User: How can a small protein hold on to a site that mixes backbone hydrogen-bonding groups, greasy side chains and charges? The target is large ribosomal subunit protein uL14 from Saccharolobus solfataricus.

Target: MSEKIQVLGSRKGLTPALQHYSVVNVADNSGGKEAMIIGVYGYRGVLRRVPFANIADMVMVSIKKGTPEVRKQKFRAVIVRQRMPYRRPDGTWISFEDNAVVIINPDGTPKGTEVRGPIAREAAERWPKIASLATLVV

Starting 66-residue minibinder: DRPPLSARVDLVFPPGSDLVRVEVHVFDRDGRPLYPITFKSFDPSPETVDRLVREGERVARAALAQ

Computed backbone of the complex, before any changes:
Amino acid sequence: MSEKIQVLGSRKGLTPALQHYSVVNVADNSGGKEAMIIGVYGYRGVLRRVPFANIADMVMVSIKKGTPEVRKQKFRAVIVRQRMPYRRPDGTWISFEDNAVVIINPDGTPKGTEVRGPIAREAAERWPKIASLATLVV
Amino acid sequence: DRPPLSARVDLVFPPGSDLVRVEVHVFDRDGRPLYPITFKSFDPSPETVDRLVREGERVARAALAQ
């Protein structure tokens, strides 16, 4: 059907949560401290839109700060905290103090052994192995 | 062995809007905030306020149980 209405609304109607080149904290003890999002798995954006990721999405990151073992390498990661408010089905909007990810192996298991700080319920529900390492699920 | 944690749930109605905000503040033993979490809605009905406060209390209790 018509793209005309979508084109006009899409420029200003969506607030991206996290995008390419967003810098996020690493919430686990995998060796990373800070990471940059360089890809979003499963995103199918239109030509004039920037790909974005939301809470619980899997992204590709490059480690910007961390131990030499992980620095400058690319890893898969799951978004577990997000500053940009997002809406839950009951109408509640939730936001965190920062943006954070947990590094995962290609098989979906966490690279680290513990997760620090709170994680969103949405990430815990979608990623049970991450949930098992979390101390606070919001 | 870890220091006691404490928590505070603040209910905030910013002036000039229909916004209601619940802020969960968790503190370490020295009284420093650790991880503030915010719930908000643009529907300030009593039912919504009660739901936000209950959610904030759940998070605060969960944080103290760590």

Model: It must cover nonpolar surface while finding partners for the polar groups it takes out of water. All structures and effects on binding here are a prediction model's presumably reasonable guesses, not measurements. The starting design has no reliable placement on the target.

User: Does K40M in the binder raise binding?

Model: It is predicted to, and this becomes the working design. The binder now settles into place, with M40 on its third strand lying against target P85 and W93 and pairing backbones with W93. A flexible, uncharged side chain plausibly suits those rings.

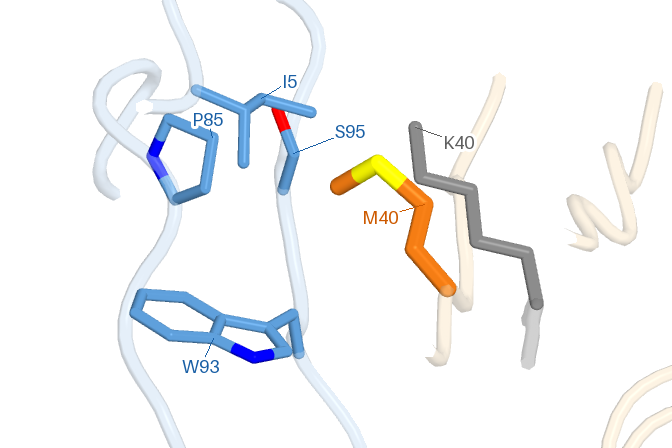
K40M near target P85 and W93, with the old side chain gray, the new one orange and target residues blue. Only one of the repeated predictions is pictured each time, with dashes for its possible hydrogen bonds; a bond that most other predictions lack is treated as absent in the text.

User: Do R21T, Y35R and S41T improve complementarity?

Model: No, predicted binding worsens greatly, and the placement becomes uncertain. Binder Y35 had covered target G117, P118 and L136, while R21 and S41 contributed little contact. Replacing that ring with a positive charge may be the cost, but the changes are not separated.

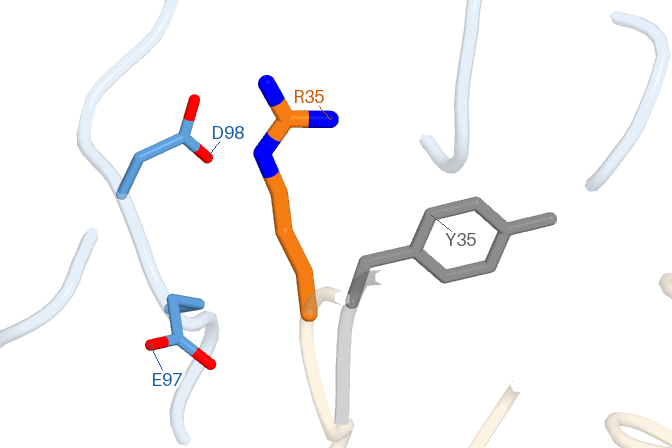
Y35R near target E97 and D98, with the old binder overlaid on the new pose.

User: What's the likely effect of Y35D, P36N and M40K?

Model: Likely no real change in predicted binding, so the working design stays. Binder D35 gives up target G117 and L136 and forms a salt bridge with R81, but sits near the acidic E97 and D98. Binder N36 adds backbone bonds to target E97. K40 keeps methionine's contacts, so methionine is not essential in this combination. Gains and losses may cancel.

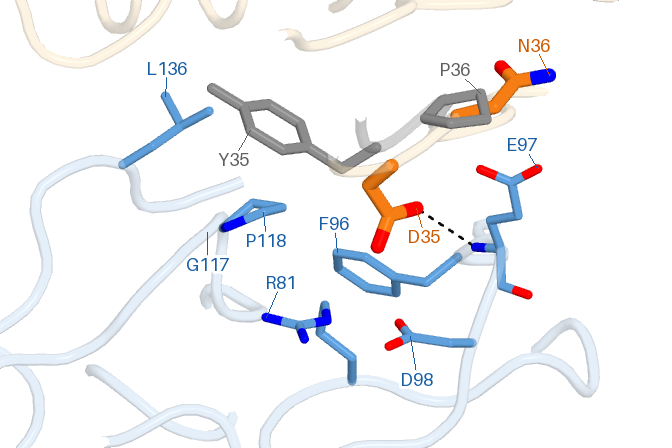
Y35D and P36N near target R81, E97, D98 and P118.

User: How does F39Y with F42V and Q66D rank against the working design?

Model: The working design is predicted to bind far more strongly. The variant has no dependable pose. Previously, binder F39 met target T92, I94 and V138, F42 met W93, and Q66 bonded to T135. A hydroxyl in a greasy patch, a lost ring or a new charge could each hurt.

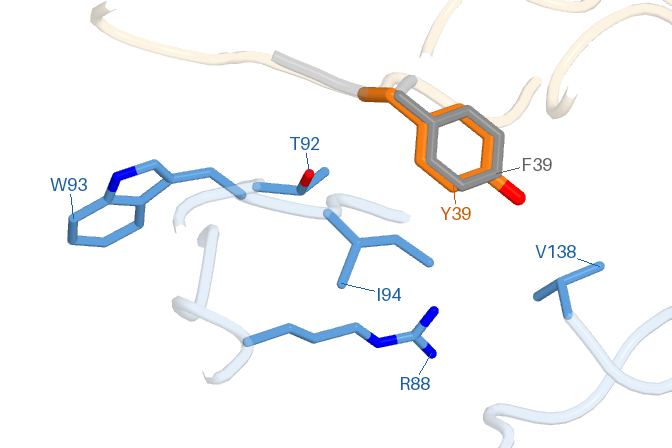
F39Y near target T92, I94 and V138.

User: Do T38D, M40S and F42V raise binding?

Model: They don't; predicted binding falls steeply, with no settled placement. Binder M40 and F42 both rested on target W93, so shrinking them may uncover it. D38 also puts a charge, and a poor strand former, where the binder paired with target S95.

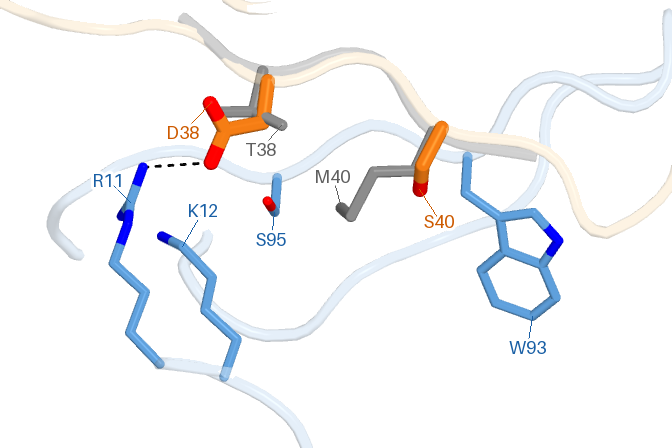
M40S and T38D near target W93 and S95, with the old binder overlaid on the new pose.

User: Do F42Y and V59I improve the fit?

Model: No, modelled binding probably worsens. Binder loop residue 42 leaves target W93 for I5 and the backbone of Q6. On the binder's helix, I59 keeps target V138 but loses L136. The new contacts may not repay the old ones.

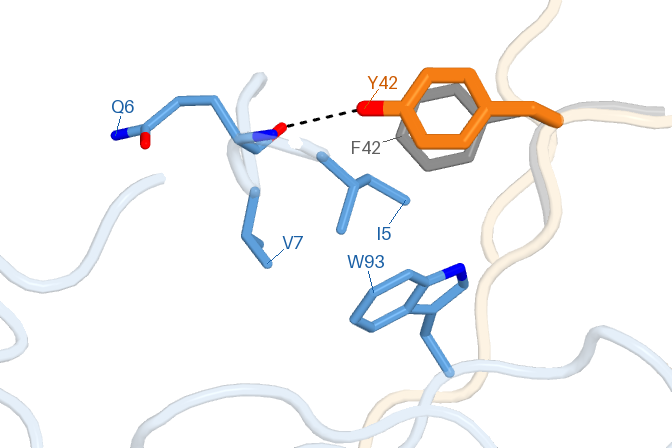
F42Y near target I5, Q6, V7 and W93.

User: What should I expect from P36L, V59A and A62E?

Model: A gain in binding is predicted, and all three are carried forward. Binder P36 only leaned on target E97, whereas L36 adds backbone hydrogen bonds. Leucine has the amide hydrogen that proline lacks, which plausibly extends the strand pairing. Binder A59 only grazes target L136 and V138, where valine packed, and E62 brushes L136 and V137.

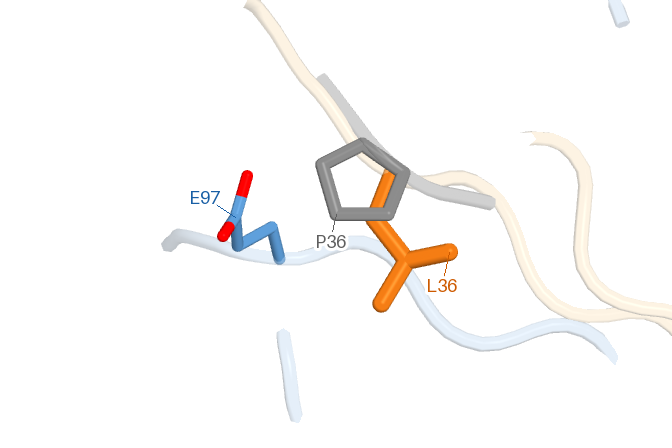
P36L beside target E97.

User: Which binds more strongly, the working design or a variant with I37A, F42R and A63L?

Model: The working design, by a wide predicted margin. Binder I37 had nestled among target F96, P118 and V138, F42 lay on W93, and A63 skimmed L136. The variant cannot be placed reliably, perhaps through lost nonpolar contact or crowding at 63.

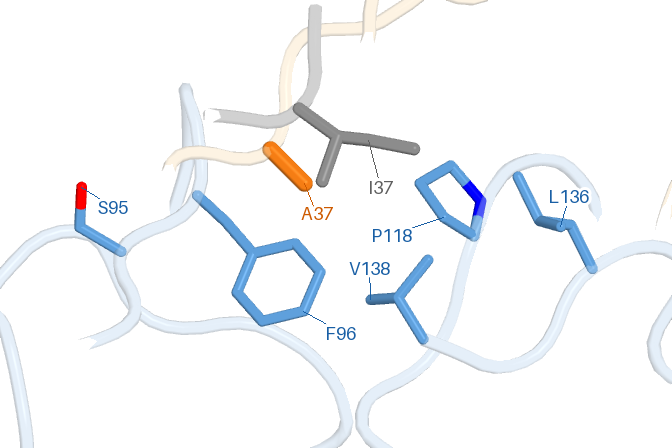
I37A near target F96, P118 and V138.

User: Does T38Y raise binding?

Model: It doesn't; predicted binding is flat, and T38 stays. Tyrosine keeps the backbone bond to target S95 and adds packing there, while binder L36 loses its bonds to target E97. The backbone may matter more than the side chain at 38.

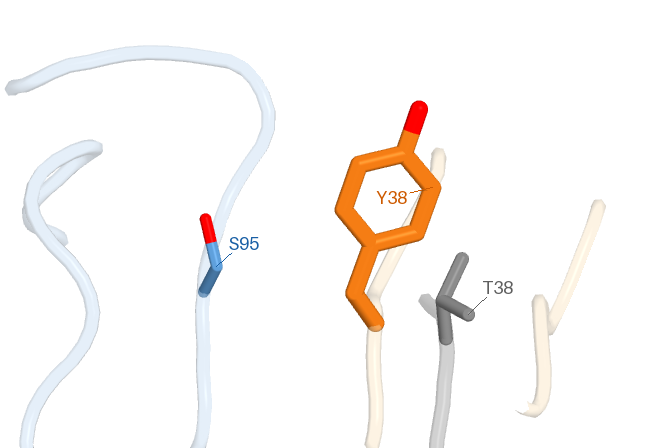
T38Y beside target S95.

User: Does L36P improve complementarity?

Model: No, predicted binding worsens sharply, and no clear pose remains. This round isolates position 36, supporting the idea that its backbone bonding to target E97 matters. Proline was tolerated earlier alongside binder V59 and A62, so its cost seems to depend on context.

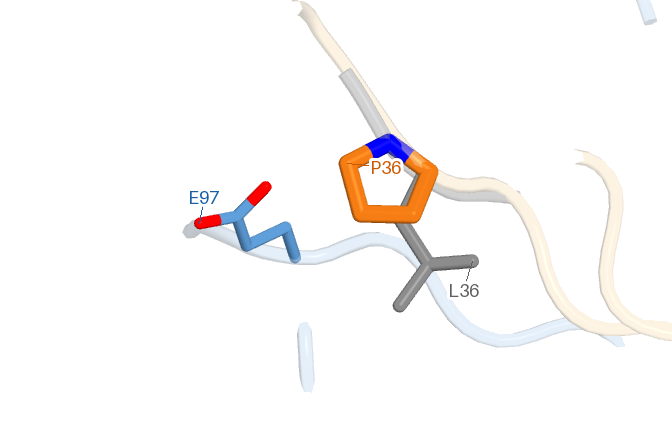
L36P beside target E97, with the old binder overlaid on the new pose.

User: What's the likely effect of I37W?

Model: A loss in binding is expected. Tryptophan keeps target F96, P118 and V138 and also reaches L136, but neighboring binder L36 loses a hydrogen bond to target E97. The bulky ring may disturb the strand pairing.

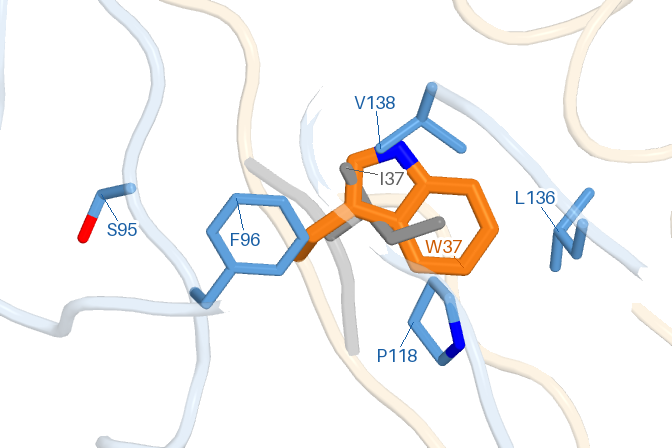
I37W near target F96, P118, L136 and V138, with the old binder overlaid on the new pose.

User: Rank S6I, F42R and E62R together against the working design.

Model: The working design appears far stronger in the predictions, and the variant's position is unresolved. Binder S6 had no steady contact, and E62 only brushed target L136 and V137. Removing binder F42 from target W93 is a plausible cause, though not an isolated one.

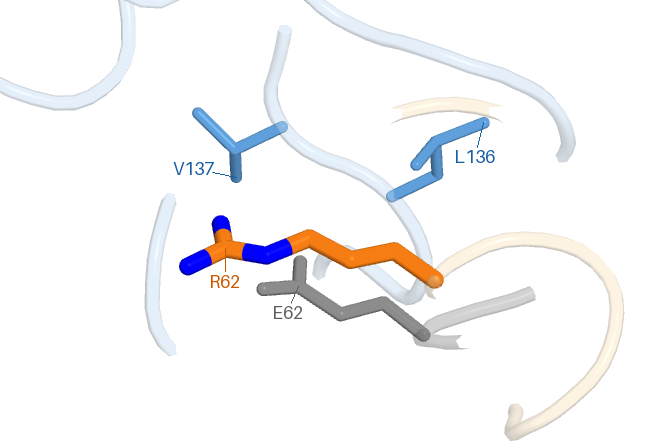
E62R near target L136 and V137.

User: Does D1E raise binding?

Model: It doesn't; computed binding is level, so D1 stays. Neither acid makes steady contact from this end of the binder. Elsewhere, target K4 gains a salt bridge with binder D10 but also nears the like-charged R8.

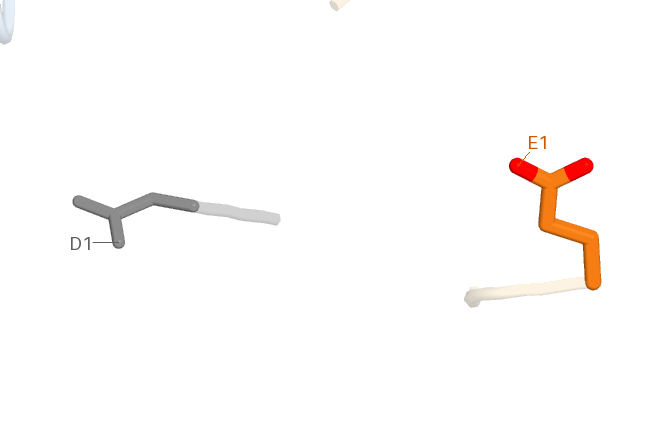
D1E, with the old binder overlaid on the new pose and no target residue close enough to draw.

User: Do V26I and A59V improve the fit?

Model: Yes, predicted binding improves, and both join the working design. Binder V59 presses on target L136 and V138, which alanine hardly reached, and I26 on the second strand now just touches L136. Binder F39 also regains target V138. Fuller coverage of this greasy patch probably explains the gain.

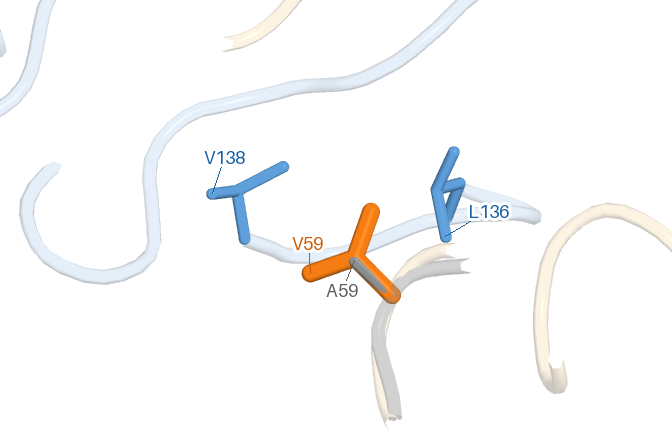
A59V near target L136 and V138.

User: What is L36H likely to do?

Model: Likely nothing much to predicted binding, so L36 stays. Histidine keeps the backbone pairing and packing with target E97, though binder Y35 and Q66 lose some contacts. This fits a need for a backbone amide hydrogen more than for leucine itself.

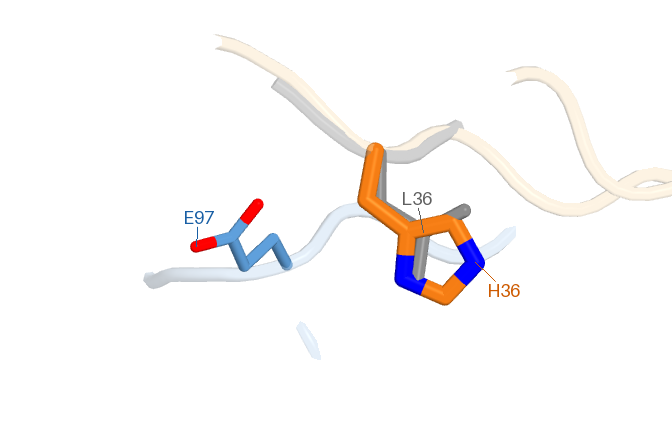
L36H beside target E97.

User: How does I37R with T38N and V59L compare with the working design?

Model: The working design is expected to bind far more strongly. The variant finds no convincing pose. Arginine brings charge to where binder I37 met target F96, P118 and V138, a likely penalty. N38 might also weaken pairing with target S95, and L59 might fit poorly against target L136 and V138.

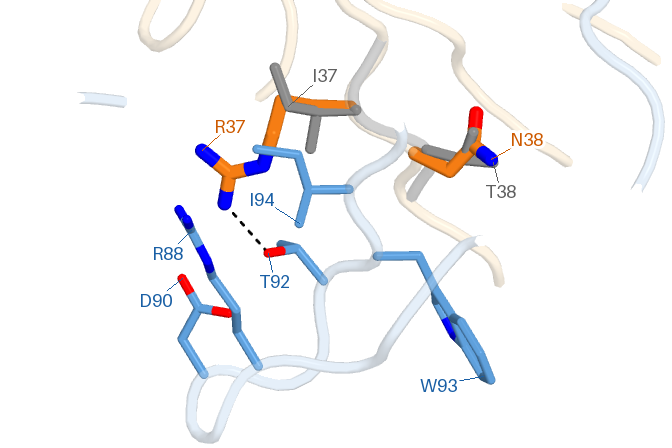
I37R and T38N near target T92, W93 and I94, with the old binder overlaid on the new pose.

User: Do Y35F and R51N raise binding?

Model: They don't; predicted binding is about the same, and neither is kept. Binder F35 still covers target G117 and P118 without tyrosine's hydrogen bond to G117. On the helix, N51 loses arginine's salt bridge to target D90 and bond to T92. These polar links seem dispensable, perhaps because water competes for them.

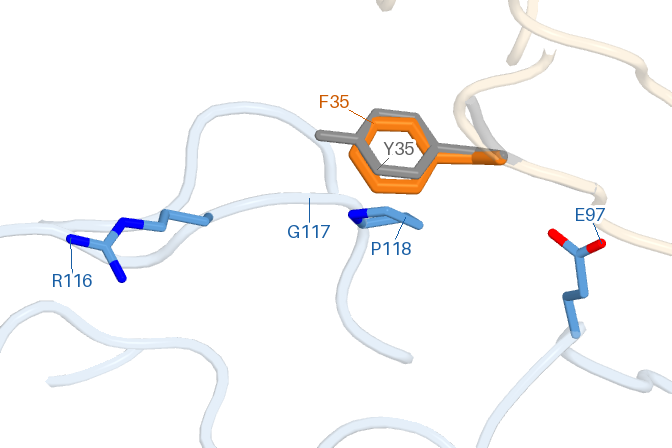
Y35F near target G117 and P118.

User: Do I37A, M40D and E55A improve complementarity?

Model: No, modelled binding is far worse. Binder A37 loses target P118. D40 keeps its backbone bond but no longer packs against target P85 and W93, and A55 drops the salt bridge to target R121. Strand pairing alone seems insufficient, though the blame cannot be divided.

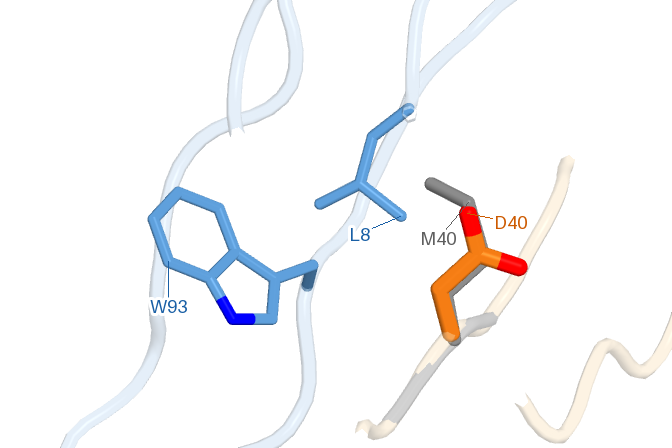
M40D near target L8 and W93, with the old binder overlaid on the new pose.

User: What's the likely effect of I26V and Y35A?

Model: A predicted loss in binding. Binder A35 keeps target P118 but loses G117, V26 no longer reaches target L136, and binder F42 comes off target W93. Since phenylalanine was tolerated at 35, the ring may be what counts, although position 26 could contribute.

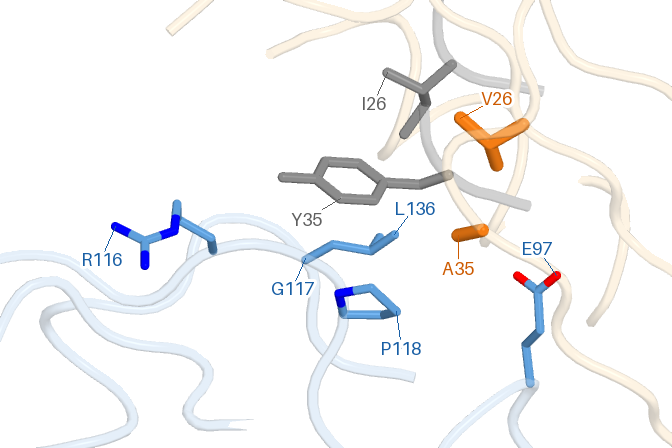
Y35A and I26V near target G117, P118 and L136.

User: Which design is best overall?

Model: The one carrying V26I, P36L, K40M and A62E, with its original V59 restored. It is predicted to bind far better than the start, with a confidently modelled interface.

Final design: DRPPLSARVDLVFPPGSDLVRVEVHIFDRDGRPLYLITFMSFDPSPETVDRLVREGERVAREALAQ

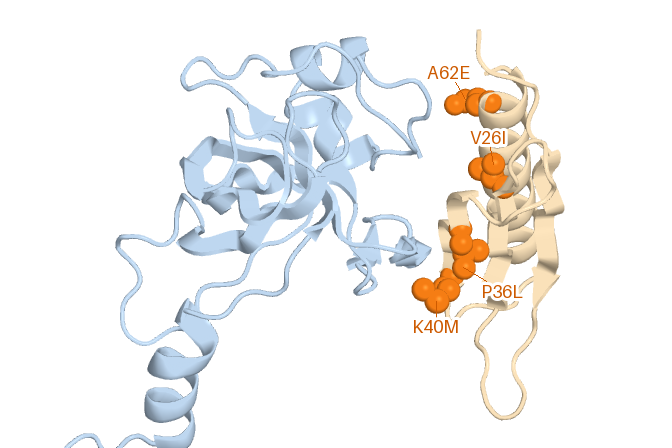
The whole final complex, with the target pale blue, the binder pale orange and side chains that differ from the start as orange spheres.

User: So what does this target want from a binder?

Model: The predictions favor a strand whose backbone at 36, 38 and 40 pairs with target E97, S95 and W93. Side chains can vary at 36 (leucine or histidine) and 38 (threonine or tyrosine). Around that strand they favor nonpolar cover: a ring at 35 over target G117 and P118, isoleucine at 37 among F96, P118 and V138, phenylalanine at 39 against I94, and methionine at 40 with phenylalanine at 42 on W93. Binder V59, together with I26, covers target L136 and V138. Several of these preferences rest on grouped changes.

The predictions argue against proline at 36 and tryptophan at 37 and, less directly, against small or charged residues at 37 and 42, or serine and aspartate at 40. Outlying polar links, such as those of binder R51, appear to add little.